# Antibody mutations against a nucleotidyltransferase domain

The antibody covered one face of a helix near the target's N-terminus, the loops at either end of that helix, and a neighbouring stretch near the C-terminus. This surface mixed polar and charged side chains with hydrophobic patches. The target was a polymerase beta nucleotidyltransferase domain-containing protein from Bacteroidota, and the binder was an Fv, a pair of heavy-chain and light-chain variable domains.

Target sequence: MVNKYVGFRQNDLSIIVSVLQEHKEVTEAWIFGSRAKGNFRVGSDVDIALKGEYLNAEIVSKISYLLNEETSLPYKFDILNYHSISNEDLKQHIDRVGICFYPEKVQK

Starting antibody: VH: EVQLVESGGGLVQPGGSLRLSCAASGFNLDHTQMNWVRQAPGKGLEWVSWINSRGDNTYYADSVKGRFTISRDNAKNSLSLQMNSLRDEDTAVYYCARLFIFGNREDLNVWGQGTTVTVSS VL: DIQMTQSPSSVSASVGDRVTITCRASQGWYTLLAWYQQKPGKAPKFLIYADDERSSGVPSRFSGSGSGTDFTLTISSLQPEDFATYYCLQTASFMKTFGGGTKVEIK

Backbone model:
Amino acid sequence: MVNKYVGFRQNDLSIIVSVLQEHKEVTEAWIFGSRAKGNFRVGSDVDIALKGEYLNAEIVSKISYLLNEETSLPYKFDILNYHSISNEDLKQHIDRVGICFYPEKVQK
Amino acid sequence: EVQLVESGGGLVQPGGSLRLSCAASGFNLDHTQMNWVRQAPGKGLEWVSWINSRGDNTYYADSVKGRFTISRDNAKNSLSLQMNSLRDEDTAVYYCARLFIFGNREDLNVWGQGTTVTVSS
Amino acid sequence: DIQMTQSPSSVSASVGDRVTITCRASQGWYTLLAWYQQKPGKAPKFLIYADDERSSGVPSRFSGSGSGTDFTLTISSLQPEDFATYYCLQTASFMKTFGGGTKVEIK
Repeated sequence: MVNKYVGFRQNDLSIIVSVLQEHKEVTEAWIFGSRAKGNFRVGSDVDIALKGEYLNAEIVSKISYLLNEETSLPYKFDILNYHSISNEDLKQHIDRVGICFYPEKVQK
Repeated sequence: EVQLVESGGGLVQPGGSLRLSCAASGFNLDHTQMNWVRQAPGKGLEWVSWINSRGDNTYYADSVKGRFTISRDNAKNSLSLQMNSLRDEDTAVYYCARLFIFGNREDLNVWGQGTTVTVSS
Repeated sequence: DIQMTQSPSSVSASVGDRVTITCRASQGWYTLLAWYQQKPGKAPKFLIYADDERSSGVPSRFSGSGSGTDFTLTISSLQPEDFATYYCLQTASFMKTFGGGTKVEIK
């Protein structure tokens, strides 16, 4: 469902989540931008905002490098720390239309 | 040769404790995510626990949460599973397994031969 | 939570038969699926991904297919060494879930 809506292949979100799970400092991940709105084009960047109390620039850079250079996923990823965003329009966009894909909802 | 070898299994009474070890050779454990998987006699495979490469992020199946603790010592190239408050249903062969991630795929590509835990009064 | 329904639970077959094993996930979210083979007294071994990418040394008679929530492992011409139990494994976020297994036995 989410994979198809944001223009991913069946396994792509799971691989992204596996990269995120390596870093306990990441507590949430949100897709935003054109892929979250469903109006993306072929070749559109994948915009991801990360949340976490202990998240820092080094961890964001490591995740960005892994997703862009090491996973062989066929996308360009733009990874942001949500807590460091100064542009209020961007924060409102993420809050209003962002798709939370991490953590996955777990029903008991 | 890439190899995983489990040890520490044995017979234990309900309510007891046991610590399993998994020794890796032929590769560095410190860049891998690791899992424990168990199989009760005559039953299927059941995932038990996962640990990240640094050892500071873990996750557990509901059936063992609060009783089992996964840990690793990357300097010794070893993985551990501390099992407390053991129950009859914990009787199984326990495997450690390496998670492999490449491209848009992941699998458990290296398994040990298993160590047997028997919980019996 | 995610349930994996694997069928059949067993199949009795002859050498040369075509065998089909299915797994169905209760949800399609984060569907990574791989197939494993286990012989009695041995650890499981990774066999093939759902998109037909094989482990090294796995014969071409094994094929994987499917997407979404429905996945199939096919053995096109069963050989004596293929009598084993087969499991699918789905990964969804923090959870890994095995199917119940399919025992392939000599008829």

Numbering runs sequentially along each chain rather than following an antibody convention. Each candidate was made from, and compared with, the best design up to that point, called the parent sequence. All structures and outcomes here were computed, and none was measured in an experiment.

## Heavy-chain I101T

Heavy-chain I101T, in the binding loop CDR-H3, was predicted to be harmful. The isoleucine had rested against I15 on the target helix, whereas the candidate could not be placed reliably on the target. Threonine keeps a branched shape but adds a hydroxyl, which may have been unwelcome beside that hydrophobic side chain. The starting antibody remained the parent sequence.

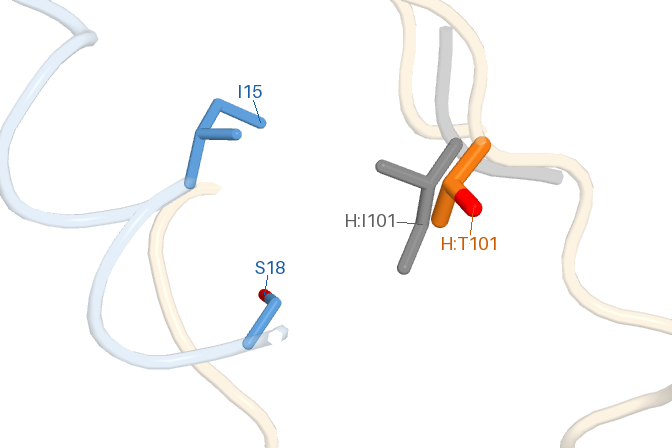
Heavy-chain I101T is laid onto the parent's pose, with the old side chain gray, the new one orange, and target I15 and S18 blue. Here and below, any dashes link polar atoms that lie close in one sampled model; some don't hold up in repeat predictions, and the text doesn't count them.

## Heavy-chain S53K

In CDR-H2, heavy-chain S53K was predicted to be harmful and was dropped. Serine had hydrogen-bonded to target E22, at the end of the helix, through its backbone and its side chain. Lysine might seem a natural partner for glutamate, but no dependable binding geometry emerged. A short hydroxyl group at the right distance probably mattered more than opposite charge.

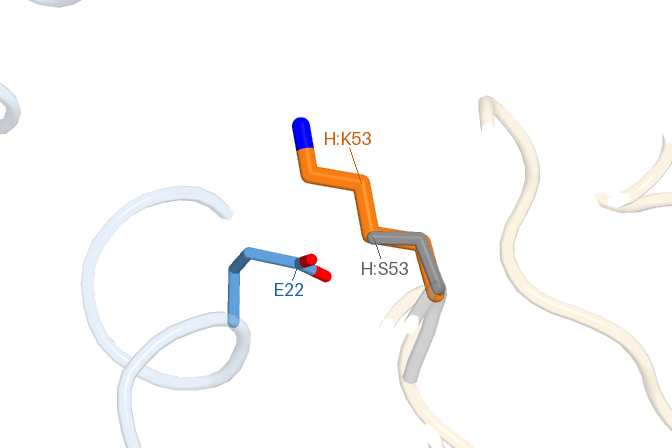
Heavy-chain S53K is shown on the parent's pose beside target E22.

## Heavy-chain N57E

The prediction for heavy-chain N57E, also in CDR-H2, was harmful, so the parent sequence stood. Asparagine had hydrogen-bonded to the backbone of target Q21 and lain against target K24. The candidate's placement was uncertain, but glutamate is longer and cannot donate a hydrogen bond, so it may have been unable to keep the backbone contact.

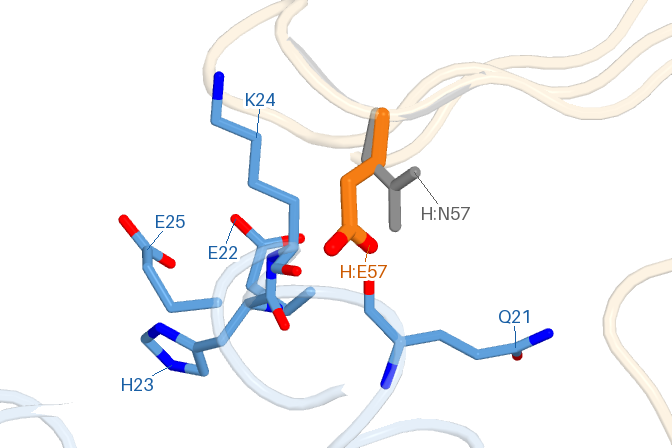
Heavy-chain N57E is overlaid on the parent's pose with target Q21, E22, H23, K24 and E25.

## Heavy-chain R105K

Heavy-chain R105K, which kept a positive charge in CDR-H3, was predicted to be helpful. Arginine had only grazed target I15, and lysine made no lasting contact, so the interface changed mainly elsewhere. Heavy-chain F102 settled against target S18, and light-chain D51 gained hydrogen bonds to target Q10 and N11. Meanwhile, heavy-chain G103, N104 and E106 lost their hydrogen bonds to target T71, N11 and S18, respectively.

The benefit was probably indirect, arising from a different seating of the loop. R105K was carried forward.

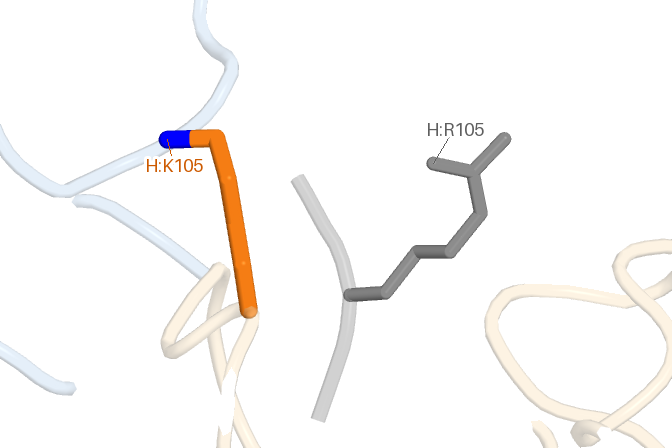
Heavy-chain R105K is shown with the parent laid onto the candidate's pose, and no target residue near enough to draw.

## Light-chain L32A

Shortening a CDR-L1 side chain with light-chain L32A was predicted to be helpful. Leucine had touched target N11 and S14, while alanine reached only N11. Light-chain W29 gained packing against target K105, as did light-chain A50 against target N11. The recently formed contacts of heavy-chain F102 and light-chain D51 disappeared.

Less bulk over this polar part of the helix may have let the surrounding light-chain loops fit better. L32A joined R105K in the parent sequence.

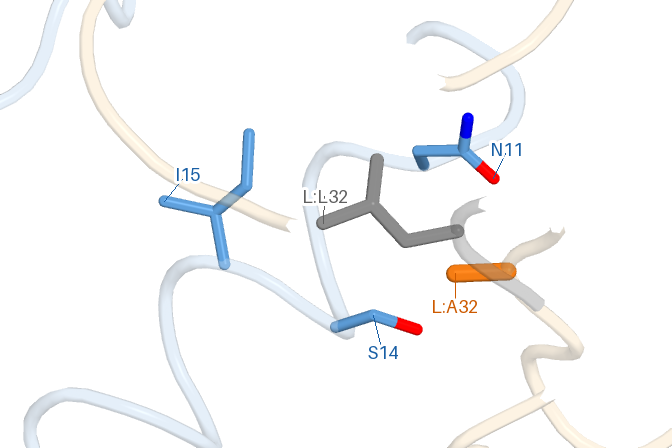
Light-chain L32A appears with target N11, S14 and I15.

## Heavy-chain D56L

Heavy-chain D56L was predicted to be very harmful and was discarded. This CDR-H2 aspartate had lain against target K24, close to the like charge of target E25. Leucine would remove that repulsion, yet the candidate had no well-defined position on the target. A hydrophobic group may have suited this charged loop poorly, or aspartate may have supported the turn of CDR-H2.

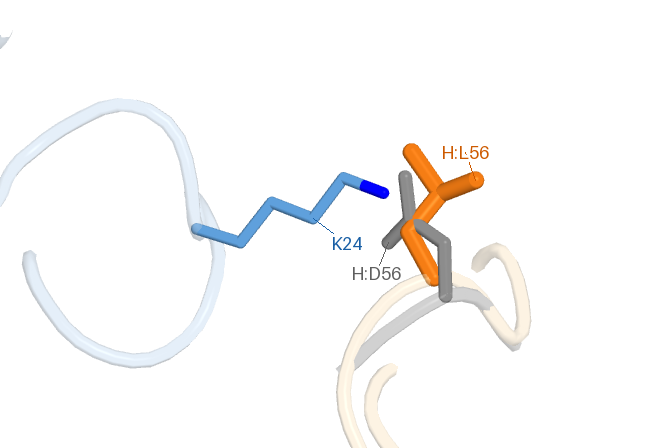
Heavy-chain D56L is placed on the parent's pose next to target K24.

## Heavy-chain Q33N

In CDR-H1, heavy-chain Q33N had a strongly harmful predicted effect and was not kept. Glutamine had hydrogen-bonded to the backbone of target S18 and to target E22, spanning a turn of the helix. With asparagine, the modelled complex became unreliable. The same amide on a side chain one carbon shorter probably lacked the reach.

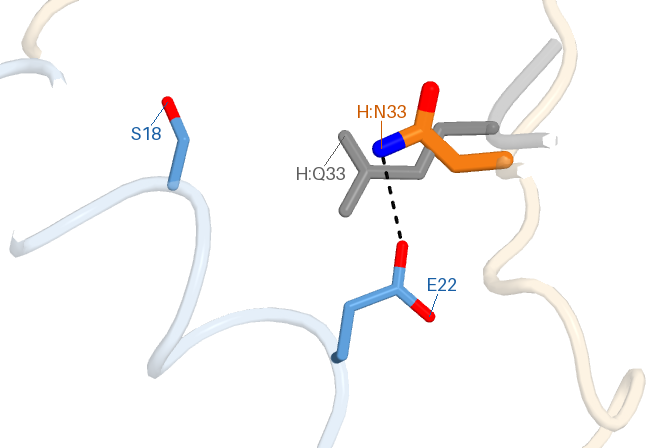
Heavy-chain Q33N is drawn with target S18 and E22.

## Heavy-chain N52W

Heavy-chain N52W, in CDR-H2, was predicted to be very harmful, leaving the parent sequence unchanged. Asparagine had nestled against target E22 and hydrogen-bonded to its backbone. No trustworthy arrangement was found for tryptophan, whose large rings likely could not fit where the compact amide had approached the helix.

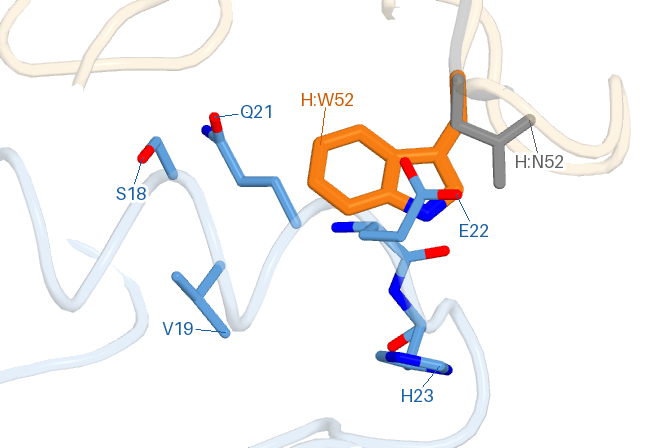
Heavy-chain N52W is laid onto the parent's pose among target S18, V19, Q21, E22 and H23.

## Light-chain D51R

Reversing a CDR-L2 charge with light-chain D51R was predicted to be severely harmful, and the candidate was set aside. Aspartate had no persistent target contact in this parent sequence, and the arginine variant could not be positioned with confidence. The contacts therefore did not explain the result.

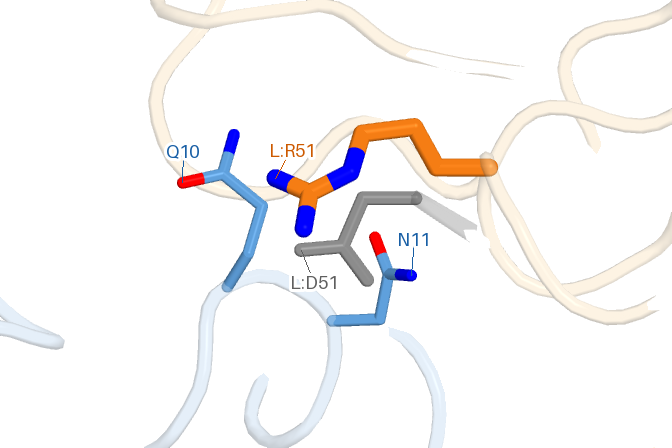
Light-chain D51R is shown with target Q10 and N11.

## Heavy-chain N57S

Heavy-chain N57S was predicted to be very harmful and went no further. The parent's asparagine still met the backbone of target Q21 and leaned on target K24, while the candidate gave no clear binding mode. Serine can donate a hydrogen bond but is shorter. Together with N57E, this suggested that the position needed the length as well as the chemistry of asparagine.

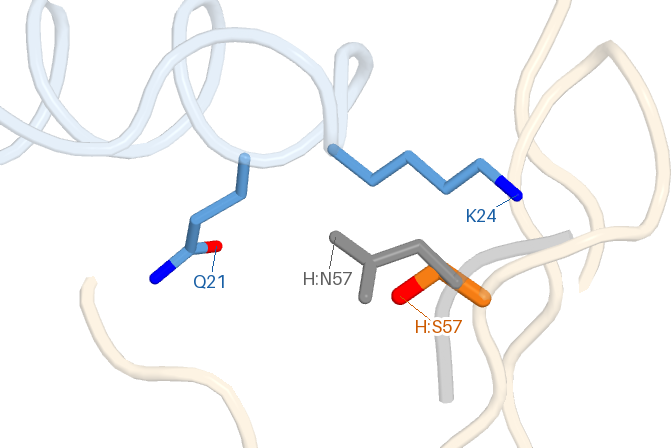
Heavy-chain N57S appears beside target Q21 and K24.

## Light-chain S93G

Light-chain S93G, in CDR-L3, was predicted to be harmless, performing about as well as the parent sequence. Serine had rested against target E104, whereas glycine made backbone hydrogen bonds to target Q21 and E104. The main chain apparently could serve here without a side chain. With no clear gain, serine was retained.

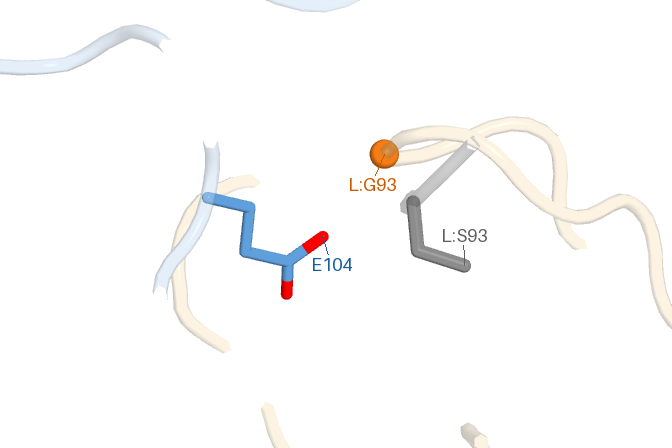
Light-chain S93G is drawn next to target E104.

## Heavy-chain W50N

At the start of CDR-H2, heavy-chain W50N was predicted to be strongly harmful. Tryptophan had packed against target Q21, and without it the antibody's placement was doubtful. A broad aromatic face can cover even a polar side chain such as glutamine, and asparagine probably offered too little surface. Tryptophan stayed.

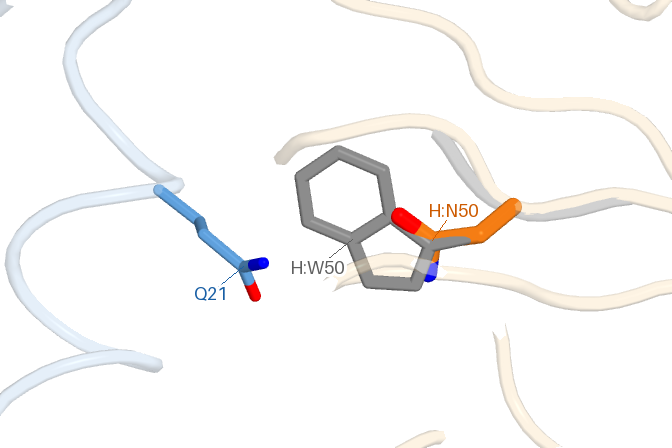
Heavy-chain W50N is overlaid on the parent's pose with target Q21.

## Heavy-chain I101G

Removing a CDR-H3 side chain with heavy-chain I101G was predicted to be very helpful. In this parent sequence, isoleucine no longer held any steady target contact, and glycine only brushed target S18. However, neighbouring heavy-chain F100 now packed against target S14 and I15. Heavy-chain R54 traded its salt bridge with target E25 for a hydrogen bond to the backbone of target E22. Heavy-chain D56 stopped packing against target K24, and light-chain Y30 lost a hydrogen bond to the backbone of target E104.

Glycine's small size and backbone freedom may have let the loop bring F100 onto the helix. Threonine, tried in an earlier parent, would have kept much of isoleucine's branched bulk. I101G was carried forward with heavy-chain R105K and light-chain L32A.

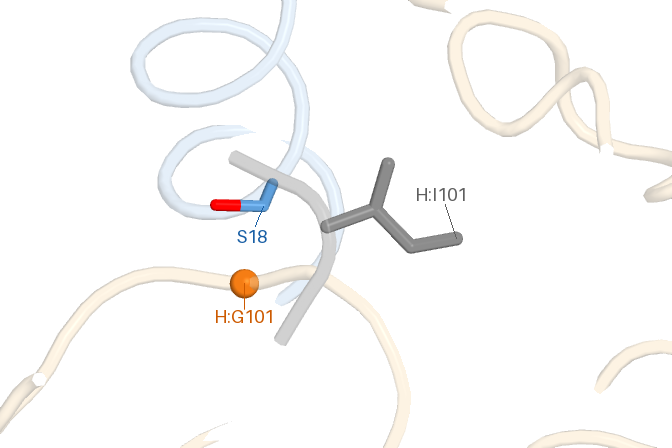
Heavy-chain I101G is shown near target S18, with the parent laid onto the candidate's pose.

## Heavy-chain S53D

Heavy-chain S53D was predicted to be very harmful and was rejected. Serine had maintained its hydrogen bonds to target E22, but aspartate yielded no convincing complex, perhaps because it set one negative charge beside another. Since lysine had also fared poorly, loss of the small, neutral hydroxyl was the likelier shared cause.

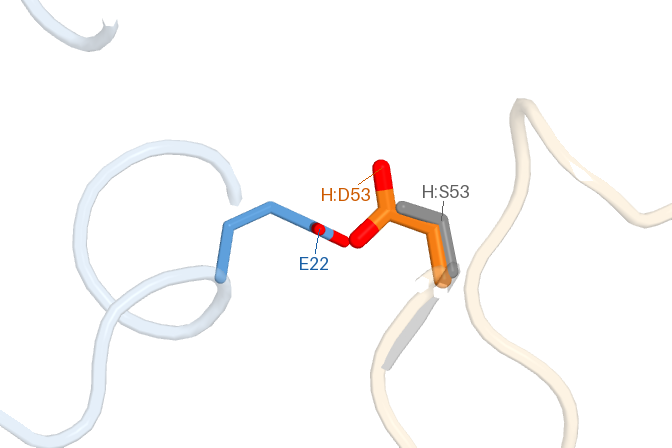
Heavy-chain S53D is placed on the parent's pose beside target E22.

## Heavy-chain Q33T

A strongly harmful effect was predicted for heavy-chain Q33T, so glutamine was kept. It had packed against target E22 while hydrogen-bonding to that residue and to the backbone of target S18. The threonine variant's contacts could not be assigned reliably. As with asparagine, a shorter polar side chain seemed unable to bridge the gap.

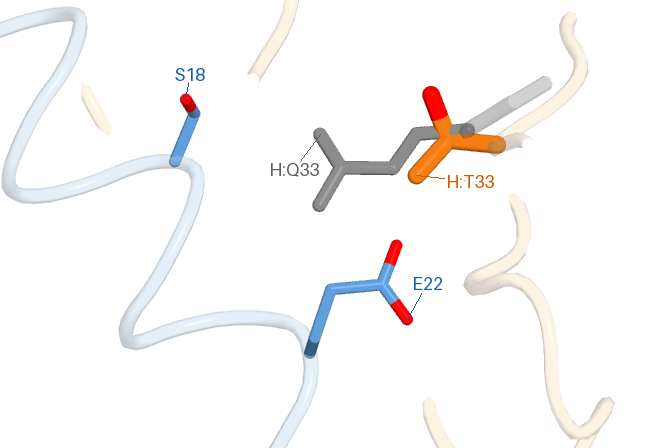
Heavy-chain Q33T appears with target S18 and E22.

## Heavy-chain W50N in the I101G background

Heavy-chain W50N, now made in the parent sequence carrying I101G, was again predicted to be very harmful and was dropped. This time the contacts could be read: asparagine scarcely reached target Q21, which tryptophan had covered. Heavy-chain F102 also lost its backbone hydrogen bond to target S18. Heavy-chain R54 regained its salt bridge with target E25, and heavy-chain D56 its packing against target K24, but these evidently did not compensate.

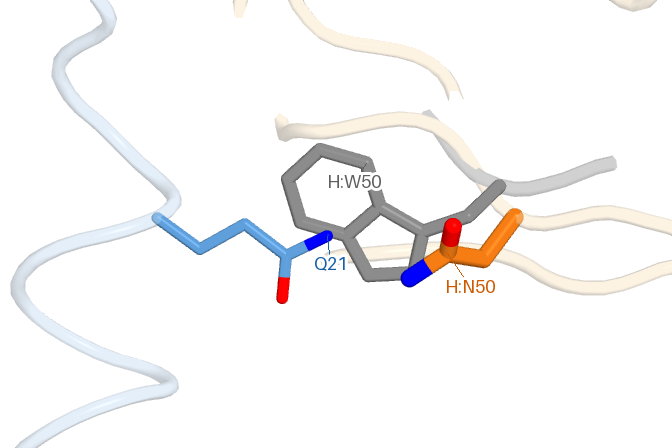
Heavy-chain W50N is drawn with target Q21.

## Light-chain D51Q

Light-chain D51Q was predicted to be probably harmful and was not adopted. Glutamine packed against target Q10, which aspartate had only skimmed, and heavy-chain R54 gained a hydrogen bond to target H23. However, light-chain T31 lost its backbone hydrogen bond to target Q10, and light-chain W29 came away from target V2. Considering arginine too, a longer side chain lacking the negative charge may have disturbed the light chain's fit.

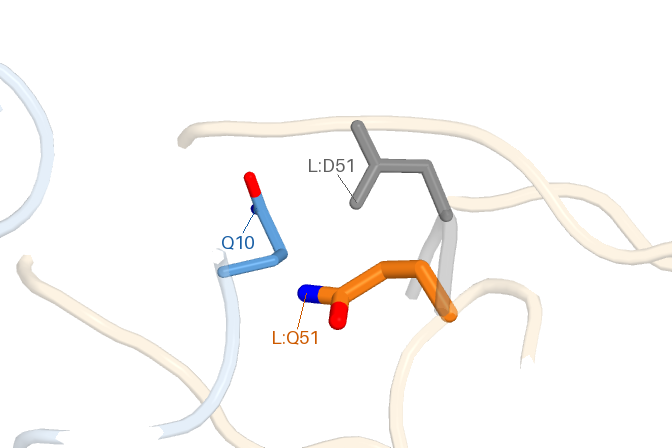
Light-chain D51Q is shown beside target Q10.

## Heavy-chain W50K

Heavy-chain W50K was predicted to be severely harmful, and the parent sequence was retained. Where tryptophan had lain against target Q21, lysine gave no credible bound arrangement. Neither this long, flexible side chain nor asparagine's short amide seemed able to replace a rigid aromatic surface.

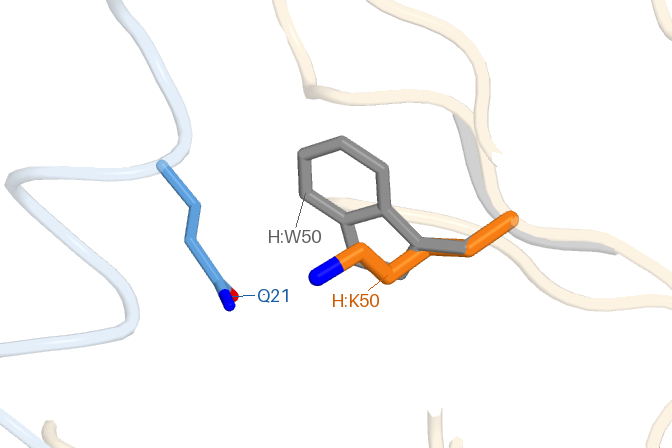
Heavy-chain W50K is laid onto the parent's pose next to target Q21.

## The resulting antibody and the target's preferences

The best design combined heavy-chain I101G/R105K with light-chain L32A. It was predicted to be far better than the start, and its interface was modelled with confidence.

Final antibody: VH: EVQLVESGGGLVQPGGSLRLSCAASGFNLDHTQMNWVRQAPGKGLEWVSWINSRGDNTYYADSVKGRFTISRDNAKNSLSLQMNSLRDEDTAVYYCARLFGFGNKEDLNVWGQGTTVTVSS VL: DIQMTQSPSSVSASVGDRVTITCRASQGWYTALAWYQQKPGKAPKFLIYADDERSSGVPSRFSGSGSGTDFTLTISSLQPEDFATYYCLQTASFMKTFGGGTKVEIK

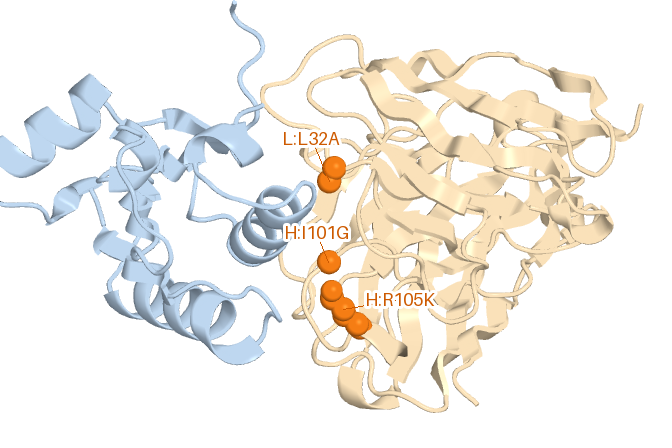
The whole final complex shows the target in pale blue and the antibody in pale orange, with side chains that differ from the start as orange spheres.

The predictions favored a precise fit around target S18, Q21 and E22. On the heavy chain, that meant a long amide at Q33, a broad aromatic face at W50, compact amides at N52 and N57, a small hydroxyl at S53, and aspartate over leucine at D56. Aromatic residues covered much of the remaining surface, although no mutation tested them. Heavy-chain F100 and F102 and light-chain Y30 lay along the helix, while light-chain W29 and F94 met the target's C-terminal stretch.

Beside those aromatics, the predictions favored less bulk, with glycine at heavy-chain 101 and alanine at light-chain 32, along with lysine over arginine at heavy-chain 105. These residues appeared to act through their neighbours' contacts. Light-chain 93 accepted serine or glycine. The predictions argued against resizing the heavy-chain amides, placing either charge at heavy-chain 53, removing the rings at heavy-chain 50, and replacing light-chain D51 with arginine or, less certainly, glutamine.